Student: The target is a MerR-type helix-turn-helix protein from Microbacteriaceae: MRIGEVSRRSGVSARSLRYYEQLGLISSERESNGYRRYDDVAVERAIVIQLLFGMDFPREIVTSVLACTGDAPAEAHDALAEQLTRVREDLSARIATLTATRRSIDEFLAERAA

The starting binder is a nanobody: QVQLQESGGGLVQAGGSLRLSCAASGTISSINVTGWYRQAPGKEREFVATISRSGSTNYADSVKGRFTISRDNAKNTVYLQMNSLKPEDTAVYYCAVSELSKKSFFGYTRYWGQGTQVTVSS

Folding the sequences together gives this model.
């Protein structure tokens, strides 16, 4: 299928699809007429890429997720798990900081009400 | 599981406006994209606009500048504001939610609404 059909089916704009291809996250094959052809996997990959970027996941995580599709080797899954573990640790640290900040505000507000 | 309720379709004259609503119920992953698709008679269903949970939007070229997608997270509702409507916008409009697979980070599930008819008369 051509880029217009991938866009129509995935819900990803043609500009974004070209960007994803530029990043190496999706691929195409050239036809004899010079036009690019994408397979059905391109639609599914584009949707997953859009979902992950929509949550501000970095490109490295998106690449690792795509490496785990299909009959991926254990090394791809181990790499993804390691990266997600680091992201989880970073998120936990940020949550702890935000929680402490909210507690300080709660204490201030409670003191004023007394 | 996930249920989608569209509303706001109808008949409007060219140049007019409509606002579509899509209310979602059920359990949806926090990693999701909601969008509008449309299908005109004799044509395949096509992407119109999508919005991520963080608010990032995408539009089909044919509607860019005329349509605006937005979301109200408190109401679990996504809206499509359709301005400067043209007869070629006539279609059944479907709401869809795509969520990252709950079993893995490697796939997705897409849920569809029943559709709402938009008819633009010349």
């Amino acid at each position: 299928m051509r880029i217009g059909e991938v866009s129509r089916r995935s819900g990803v704009s043609a500009r974004s699809l070209r960007y994803y291809e530029q990043l190496g996250l999706i691929s195409s094959e050239r036809e004899s007429n010079g036009y690019r052809r994408y397979d059905d996997v391109a639609v599914e990959r584009a949707i997953v890429i859009q979902l992950l970027f929509g949550m501000d996941f970095p490109r490295e995580i998106v690449t690792s997720v795509l490496a785990c599709t299909g009959d991926a080797p254990a090394e791809a899954h181990d790499a993804l798990a390691e990266q997600l573990t680091r992201v989880r640790e970073d998120l936990s640290a940020r949550i702890a900081t935000l929680t402490a900040t909210r507690r300080s505000i709660d204490e201030f507000l409670a003191e004023r009400a007394a | 599981q996930v249920q989608l309720q569209e509303s706001g379709g109808g008949l409007v004259q060219a140049g007019g406006s409509l606002r579509l609503s899509c209310a979602a119920s059920g359990t949806i992953s926090s990693i999701n994209v909601t969008g509008w698709y449309r299908q005109a008679p004799g044509k395949e269903r096509e992407f119109v606009a999508t919005i991520s949970r963080s608010g990032s939007t995408n539009y089909a070229d044919s509607v860019k500048g005329r349509f605006t997608i937005s979301r109200d997270n408190a109401k679990n509702t996504v809206y499509l504001q359709m301005n400067s409507l043209k007869p070629e916008d006539t279609a059944v409009y479907y709401c869809a939610v795509s969520e990252l697979s709950k079993k893995s980070f490697f796939g997705y599930t897409r849920y569809w609404g029943q559709g709402t008819q938009v008819t633009v008369s010349s």

Where does it sit?

Tutor: Numbering each chain sequentially, its framework and CDR2 meet the target's Arg8 to Ser16. Its CDRs also cover the largely hydrophobic target stretch from Glu44 to Phe57, with CDR3 reaching target Val65 and Leu84. All structures and binding outcomes here are computed, not measured.

Student: The first round is V33N/N58D/L100M/F106L. Binder Val33 rests on target Gln50 and Leu51, Asn58 hydrogen-bonds to target Ser13 and Ser16, Leu100 makes little contact, and Phe106 lies against target Cys68, Thr69 and His77. Does this hurt binding?

Tutor: No, it is predicted to help, and becomes the running best. Binder Asn33 hydrogen-bonds to target Gln50, Asp58 adds a bond to the target's Ser13 backbone, and Met100 packs against target Leu51 and Leu52. Binder Leu106 keeps only target Cys68. The gains plausibly outweigh that loss.

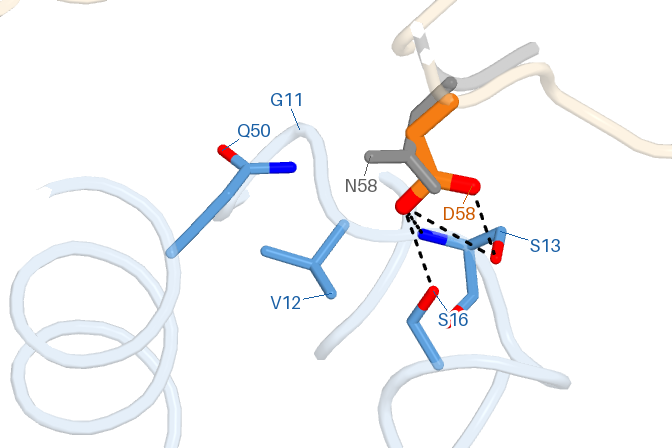
N58D near target Ser13 and Ser16, with the old side chain gray, the new one orange and target residues blue. Here and below, any dashes link polar atoms that lie close in one sampled model; some don't hold up in repeat predictions, and the text doesn't count them.

Student: Binder Asn33 bonds to target Gln50, Thr50 bonds to the target's Gly11 backbone, and Tyr59 grazes target Ser13. Might N33S/T50K/Y59R make a weaker binder?

Tutor: Yes, far weaker in the prediction, with no reliable pose. A long lysine may not fit where threonine meets the target's backbone.

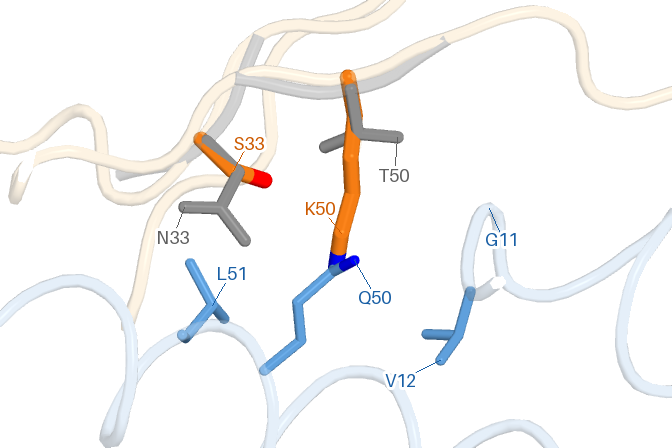
T50K and N33S overlaid on the earlier pose, near target Gly11 and Gln50.

Student: Binder Ser52 and Ser54 meet target Gly54, Asp58 holds the target's serines, and Phe105 nestles among target Leu52, Phe57, Val65 and Leu84. Does S52N/S54L/D58Y/F105Y compromise binding?

Tutor: Yes, severely, by prediction, and the placement becomes uncertain. Bulkier CDR2 residues could disrupt the close hydrogen bonding.

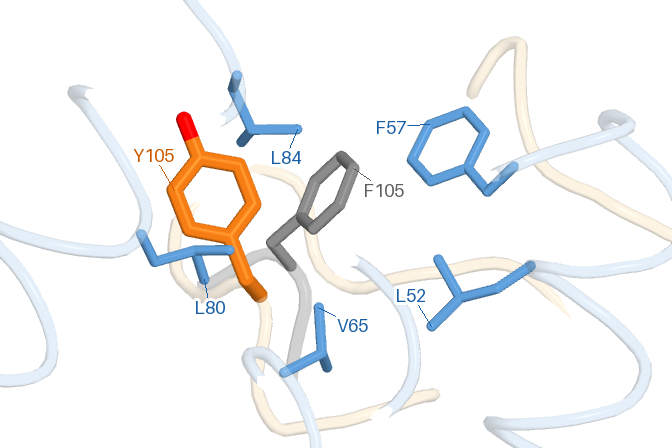
F105Y beside target Leu52, Phe57, Val65 and Leu84.

Student: N33T/M100L/F105L alters the binder's bond to target Gln50 and both CDR3 contacts with target Leu52. Is affinity likely to rise or fall?

Tutor: Likely to fall. Binder Thr33 hardly reaches the target, and Leu100 shifts to target Val48 and Leu51. Binder Leu105 touches target Val65 and Leu80 but loses Leu52, Phe57 and Leu84, perhaps underfilling that pocket.

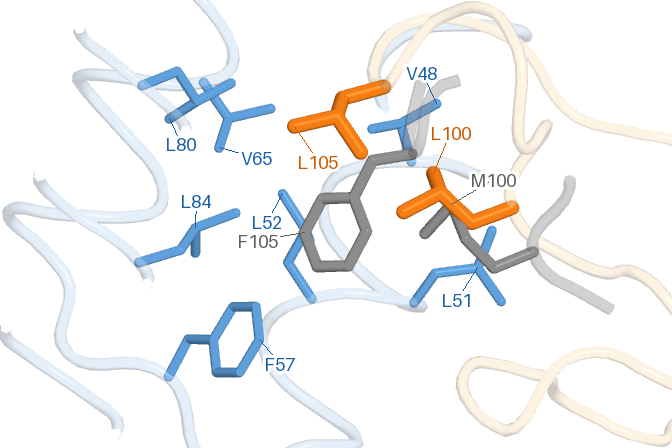
F105L and M100L near target Leu51, Leu52 and Val65.

Student: S29V/N33T/M100L/L106F repeats two of those swaps. Binder Ser29 has no stable contact, and Leu106 touches target Cys68. True or false: this outperforms the running best.

Tutor: False, they are predicted to roughly tie, so nothing is carried forward. Binder Phe106 spreads over target Val65, Cys68, Thr69 and His77, while Thr50 bonds to target Gln50, possibly offsetting the bond lost at binder position 33.

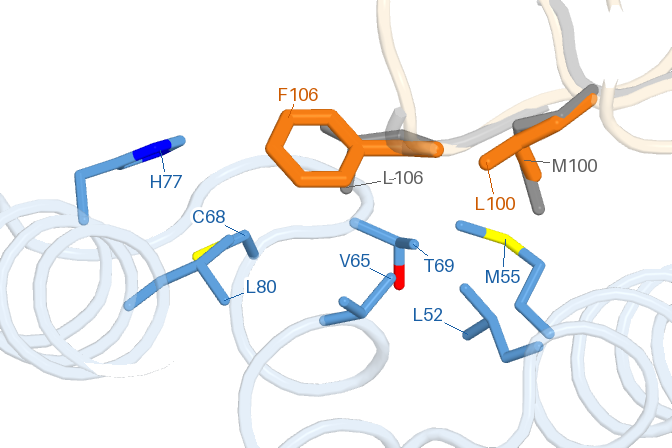
L106F and M100L near target Leu52, Cys68 and His77.

Student: N33T/D58N/M100L/L106F shares three of those swaps and replaces binder Asp58, the partner of target Ser13 and Ser16. Does it lose affinity?

Tutor: Yes, predicted affinity drops. Binder Asn58 keeps the serine bonds but loses the one to the target's backbone. That suggests aspartate, a strong hydrogen-bond acceptor, suits this spot, although the previous round also differed by S29V.

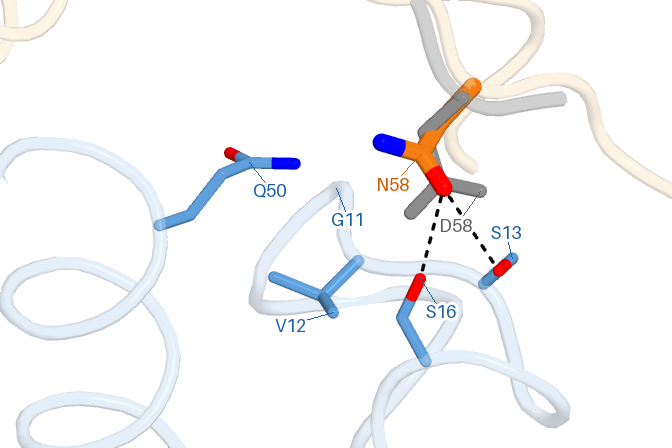
D58N beside target Ser13 and Ser16.

Student: Binder Ser54 bonds to target Gly54, Tyr59 is peripheral, and Met100 and Phe105 cover target Leu52. Does S54A/Y59M/M100N/F105V hurt?

Tutor: Yes, the modelled loss is large, with no dependable pose. Polar asparagine and small valine probably cover the hydrophobic patch poorly.

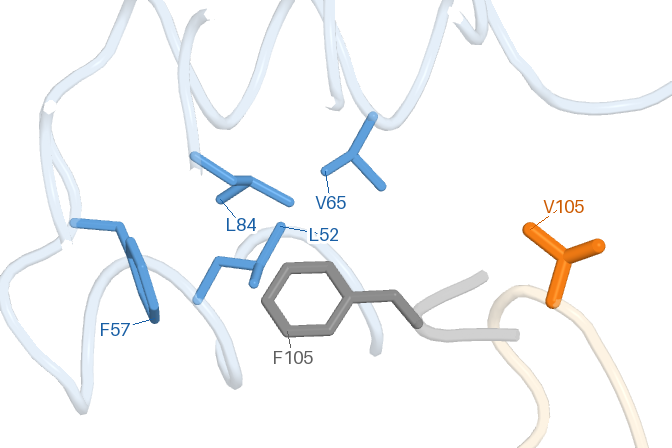
F105V overlaid on the earlier pose, near target Leu52 and Phe57.

Student: Binder Asn33 bonds to target Gln50, Arg53 leans on target Met55, and Phe105 fills its pocket. Would N33V/R53I/F105Y bind more weakly?

Tutor: No, about equally in the prediction, and the running best stays. Binder Val33 packs against target Gln50 and Leu51, Ile53 makes little contact, and Tyr105 meets target Val65 and Leu80. Tyrosine is tolerated here, which casts suspicion on the CDR2 swaps in round three.

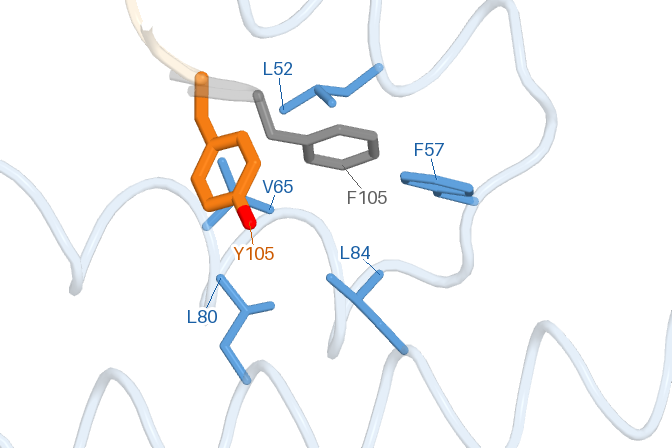
F105Y near target Val65 and Leu80.

Student: Binder Asn33 meets target Gln50 and Leu51, Ser98 skims target Ile47 and Leu51, and Leu106 touches target Cys68. Does N33Y/S98R/L106I compromise binding?

Tutor: Yes, the predicted drop is large. Binder Arg98 bonds to target Ser10 and Gln50, Tyr33 reaches target Gly54, and Ile106 moves to target Thr69. But binder Thr50 loses its bond to target Gly11, so the added bulk may push CDR2 out of place.

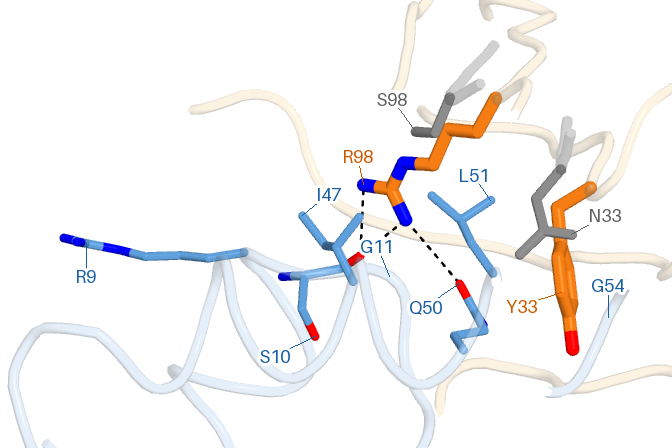
S98R and N33Y near target Ser10, Gln50 and Leu51.

Student: Binder Asn33 and Asp58 bond to target Gln50 and the serines, while Tyr108 lies on target Glu44 and Ile47. Would N33S/D58Y/Y108F gain or lose affinity?

Tutor: It is expected to lose a great deal, and no convincing pose emerges. Tyrosine probably cannot reproduce aspartate's compact bonding, though no swap is isolated.

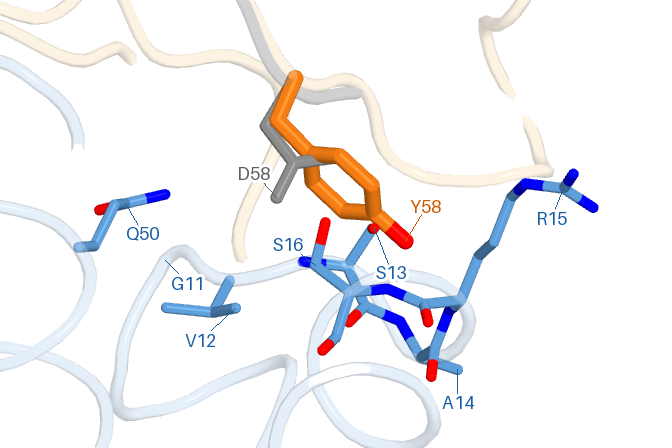
D58Y overlaid on the earlier pose, near target Ser13 and Ser16.

Student: Binder Asn33 meets target Gln50, Ser52 target Gly54 and Leu106 target Cys68, while Tyr59 is marginal. True or false: N33G/S52D/Y59I/L106S beats the running best.

Tutor: False, it is predicted to underperform. Binder Asp52 still touches target Gly54, but Gly33 and Ser106 hardly reach anything, and binder Thr50 and Ser54 lose their bonds to the target's backbone. Smaller side chains may loosen the fit.

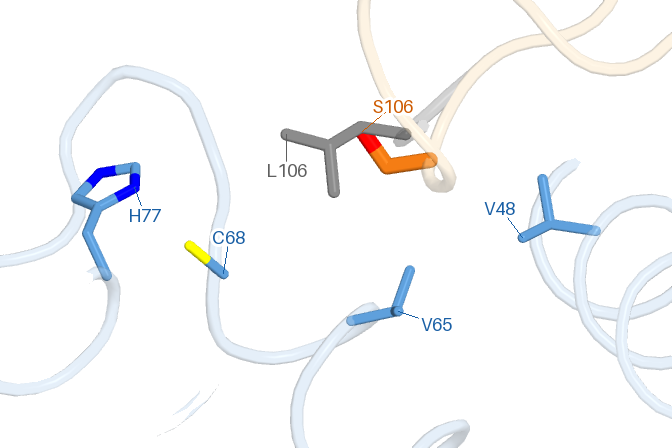
L106S near target Val48, Val65 and Cys68.

Student: Binder Leu106 touches target Cys68, Tyr108 covers target Glu44 and Ile47, and Arg110 bonds to the target's backbone at Arg9 and Ser10. Does L106I/Y108D/R110Y lose affinity?

Tutor: Yes, heavily in the prediction, leaving the pose unresolved. Aspartate would bring like charge toward target Glu44, and tyrosine probably cannot replace arginine's bonds.

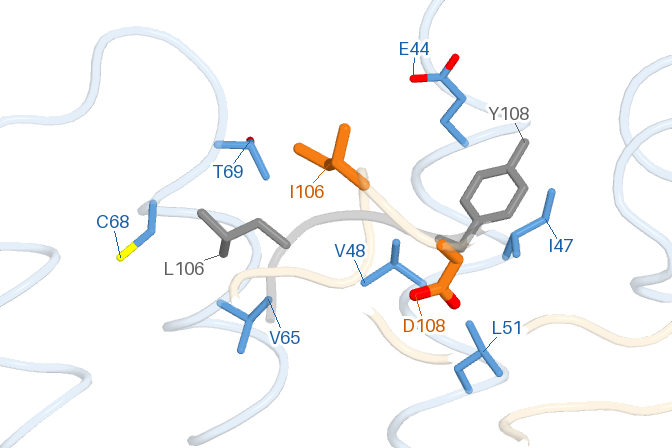
L106I and Y108D overlaid on the earlier pose, near target Glu44 and Cys68.

Student: Binder Ile28 has no lasting contact, Ser52 touches target Gly54, and Ser98 skims target Leu51. Does I28D/S52T/S98T hurt?

Tutor: No, it is predicted to help, and becomes the running best. Binder Thr52 packs against target Gln50 and Thr98 against target Leu51, while Asp28 stays clear. Binder Ser54 now bonds backbone to backbone with target Gly54, though Asn33 loses its hydrogen bond. The added methyl groups may fill small gaps.

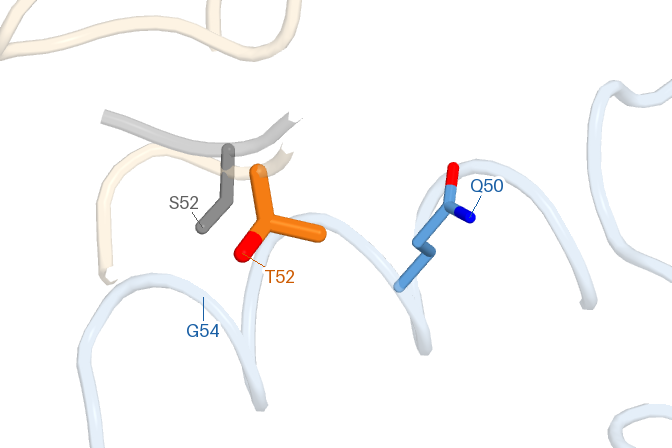
S52T beside target Gln50 and Gly54.

Student: Now binder Asn33 rests on target Leu51, Thr50 bonds to target Gly11, Tyr59 grazes target Ser13, and Leu106 sits on target Val65 and Leu66. Is N33W/T50S/Y59E/L106F weaker?

Tutor: Yes, it is modelled as weaker. Binder Trp33 bonds to target Gln50, and Phe106 covers target Val65, Cys68 and Thr69. However, binder Ser50 loses the bond to target Gly11, and framework contacts with target Ser7, Arg8 and Gly11 fall away, which may cost more.

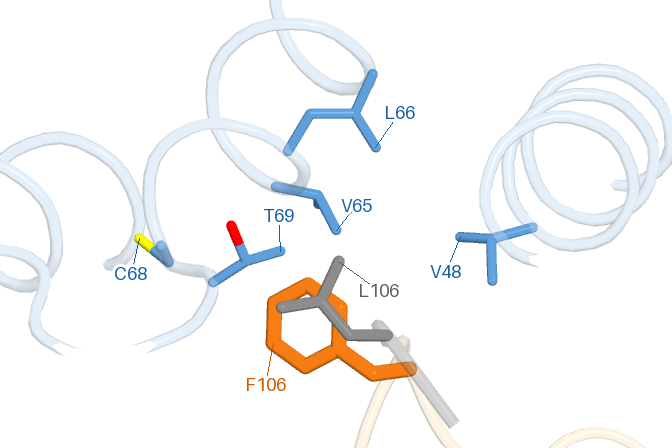
L106F near target Val65, Cys68 and Thr69.

Student: Binder Ser54 holds target Gly54, Asp58 the target's serines, and Tyr108 target Glu44 and Ile47, while Glu99 has no steady partner. Does S54L/D58S/E99L/Y108P compromise binding?

Tutor: Yes, greatly, by prediction, with no trustworthy pose. Several contact points change together, and proline may also distort CDR3.

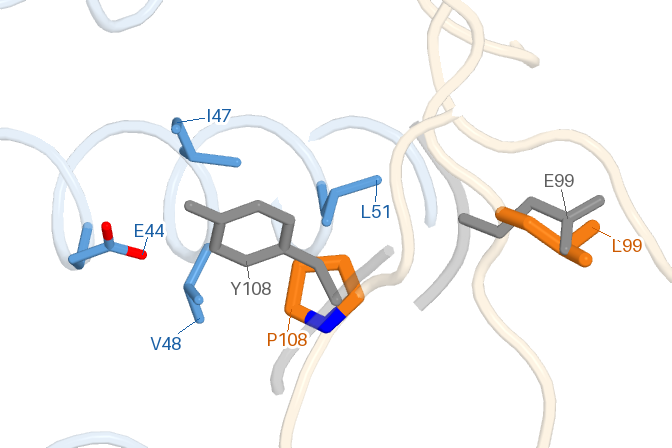
Y108P and E99L overlaid on the earlier pose, near target Glu44 and Ile47.

Student: Binder Asn33 touches target Leu51, Phe105 and Leu106 flank target Val65, and Arg110 meets target Ser10 and Ile47. Gain or loss for N33L/F105Y/L106I/R110H?

Tutor: A large predicted loss, without a settled pose. Histidine may be too short to replace arginine, but L106I also appeared in both rounds nine and twelve, so the cause is unclear.

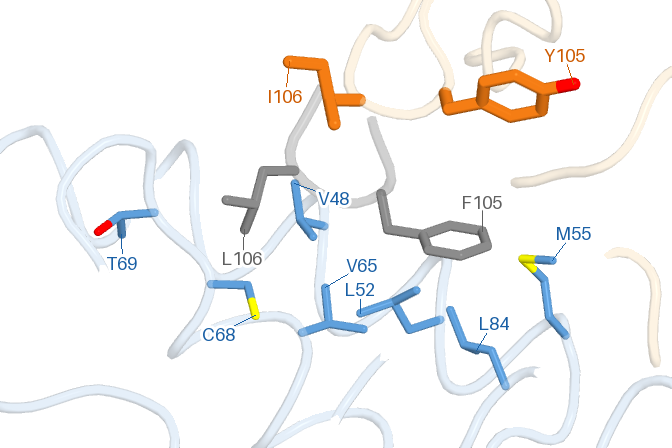
F105Y and L106I overlaid on the earlier pose, near target Leu52 and Val65.

Student: Binder Ser29, Ile31 and Lys103 have no stable contacts, while Tyr108 bonds to target Glu44 and lies on target Ile47. True or false: S29V/I31L/K103R/Y108F outperforms the running best.

Tutor: True, in the prediction, and it is carried forward. Binder Phe108 gives up the hydrogen bond but extends its packing to target Val48 and Leu51. The other new residues stay off the target, so hydrophobic fit is a plausible, unproven explanation. Round ten's loss then points more toward N33S or D58Y.

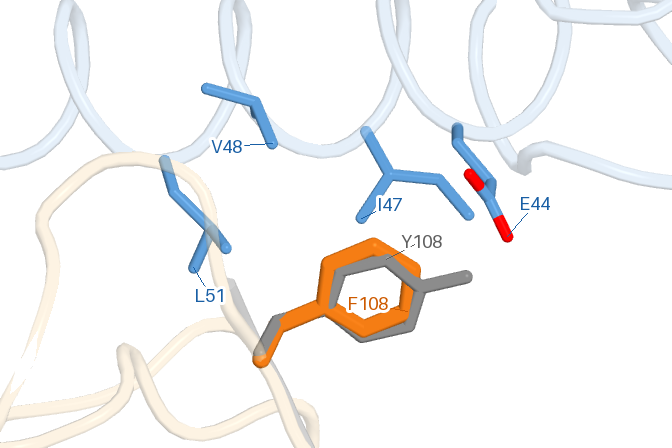
Y108F against target Glu44, Ile47, Val48 and Leu51.

Student: Binder Thr52 touches target Gln50, Ser54 holds target Gly54, and Phe105 and Phe108 cover the hydrophobic patch. Does T52V/S54E/F105L/F108S lose affinity?

Tutor: Yes, predicted affinity falls steeply and the pose is unreliable. Removing both rings probably strips away much of the packing.

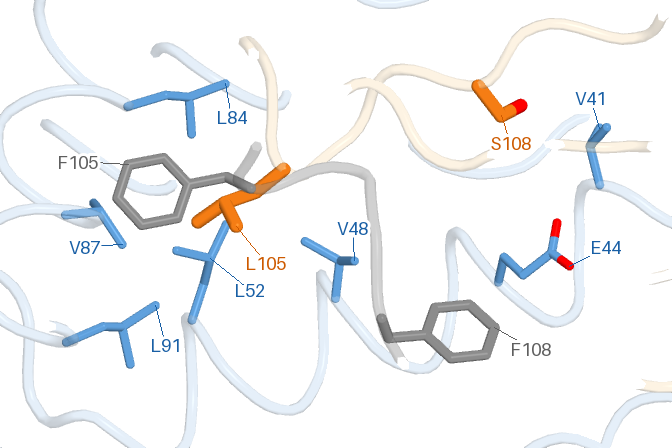
F105L and F108S near target Val48, Leu52 and Leu84.

Student: Which design is best overall, and what does this target want?

Tutor: Round seventeen's, which also carries the swaps from rounds one and thirteen: QVQLQESGGGLVQAGGSLRLSCAASGTDVSLNNTGWYRQAPGKEREFVATITRSGSTDYADSVKGRFTISRDNAKNTVYLQMNSLKPEDTAVYYCAVTEMSKRSFLGFTRYWGQGTQVTVSS

It is predicted to bind far better than the start, with a confidently modelled interface.

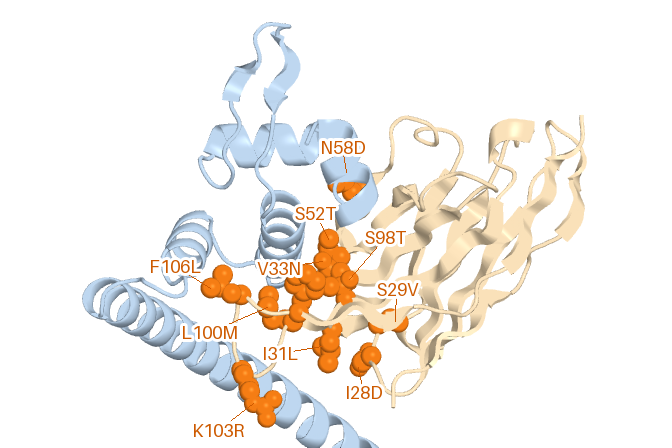
The final complex, with the target pale blue, the binder pale orange and changed side chains as orange spheres.

Tutor: The predictions favor hydrophobic CDR3 side chains: Phe105 among target Leu52, Phe57, Val65 and Leu84, Phe108 over target Ile47, Val48 and Leu51, Met100 on the target's leucines, and Leu106 by target Val65. Binder Thr52 and Thr98 add modest bulk against target Gln50 and Leu51, while position 33 accepts asparagine or valine.

They also favor bonds to the target's backbone, from binder Phe47 to target Arg8, Thr50 to target Gly11, Ser54 to target Gly54, Asp58 to target Ser13, and Arg110 to target Arg9 and Ser10. They disfavor bulky replacements at binder positions 50, 54 and 58, shrinking the rings at 105 and 108, and replacing Arg110. Because the swaps came in groups, each preference remains an inference.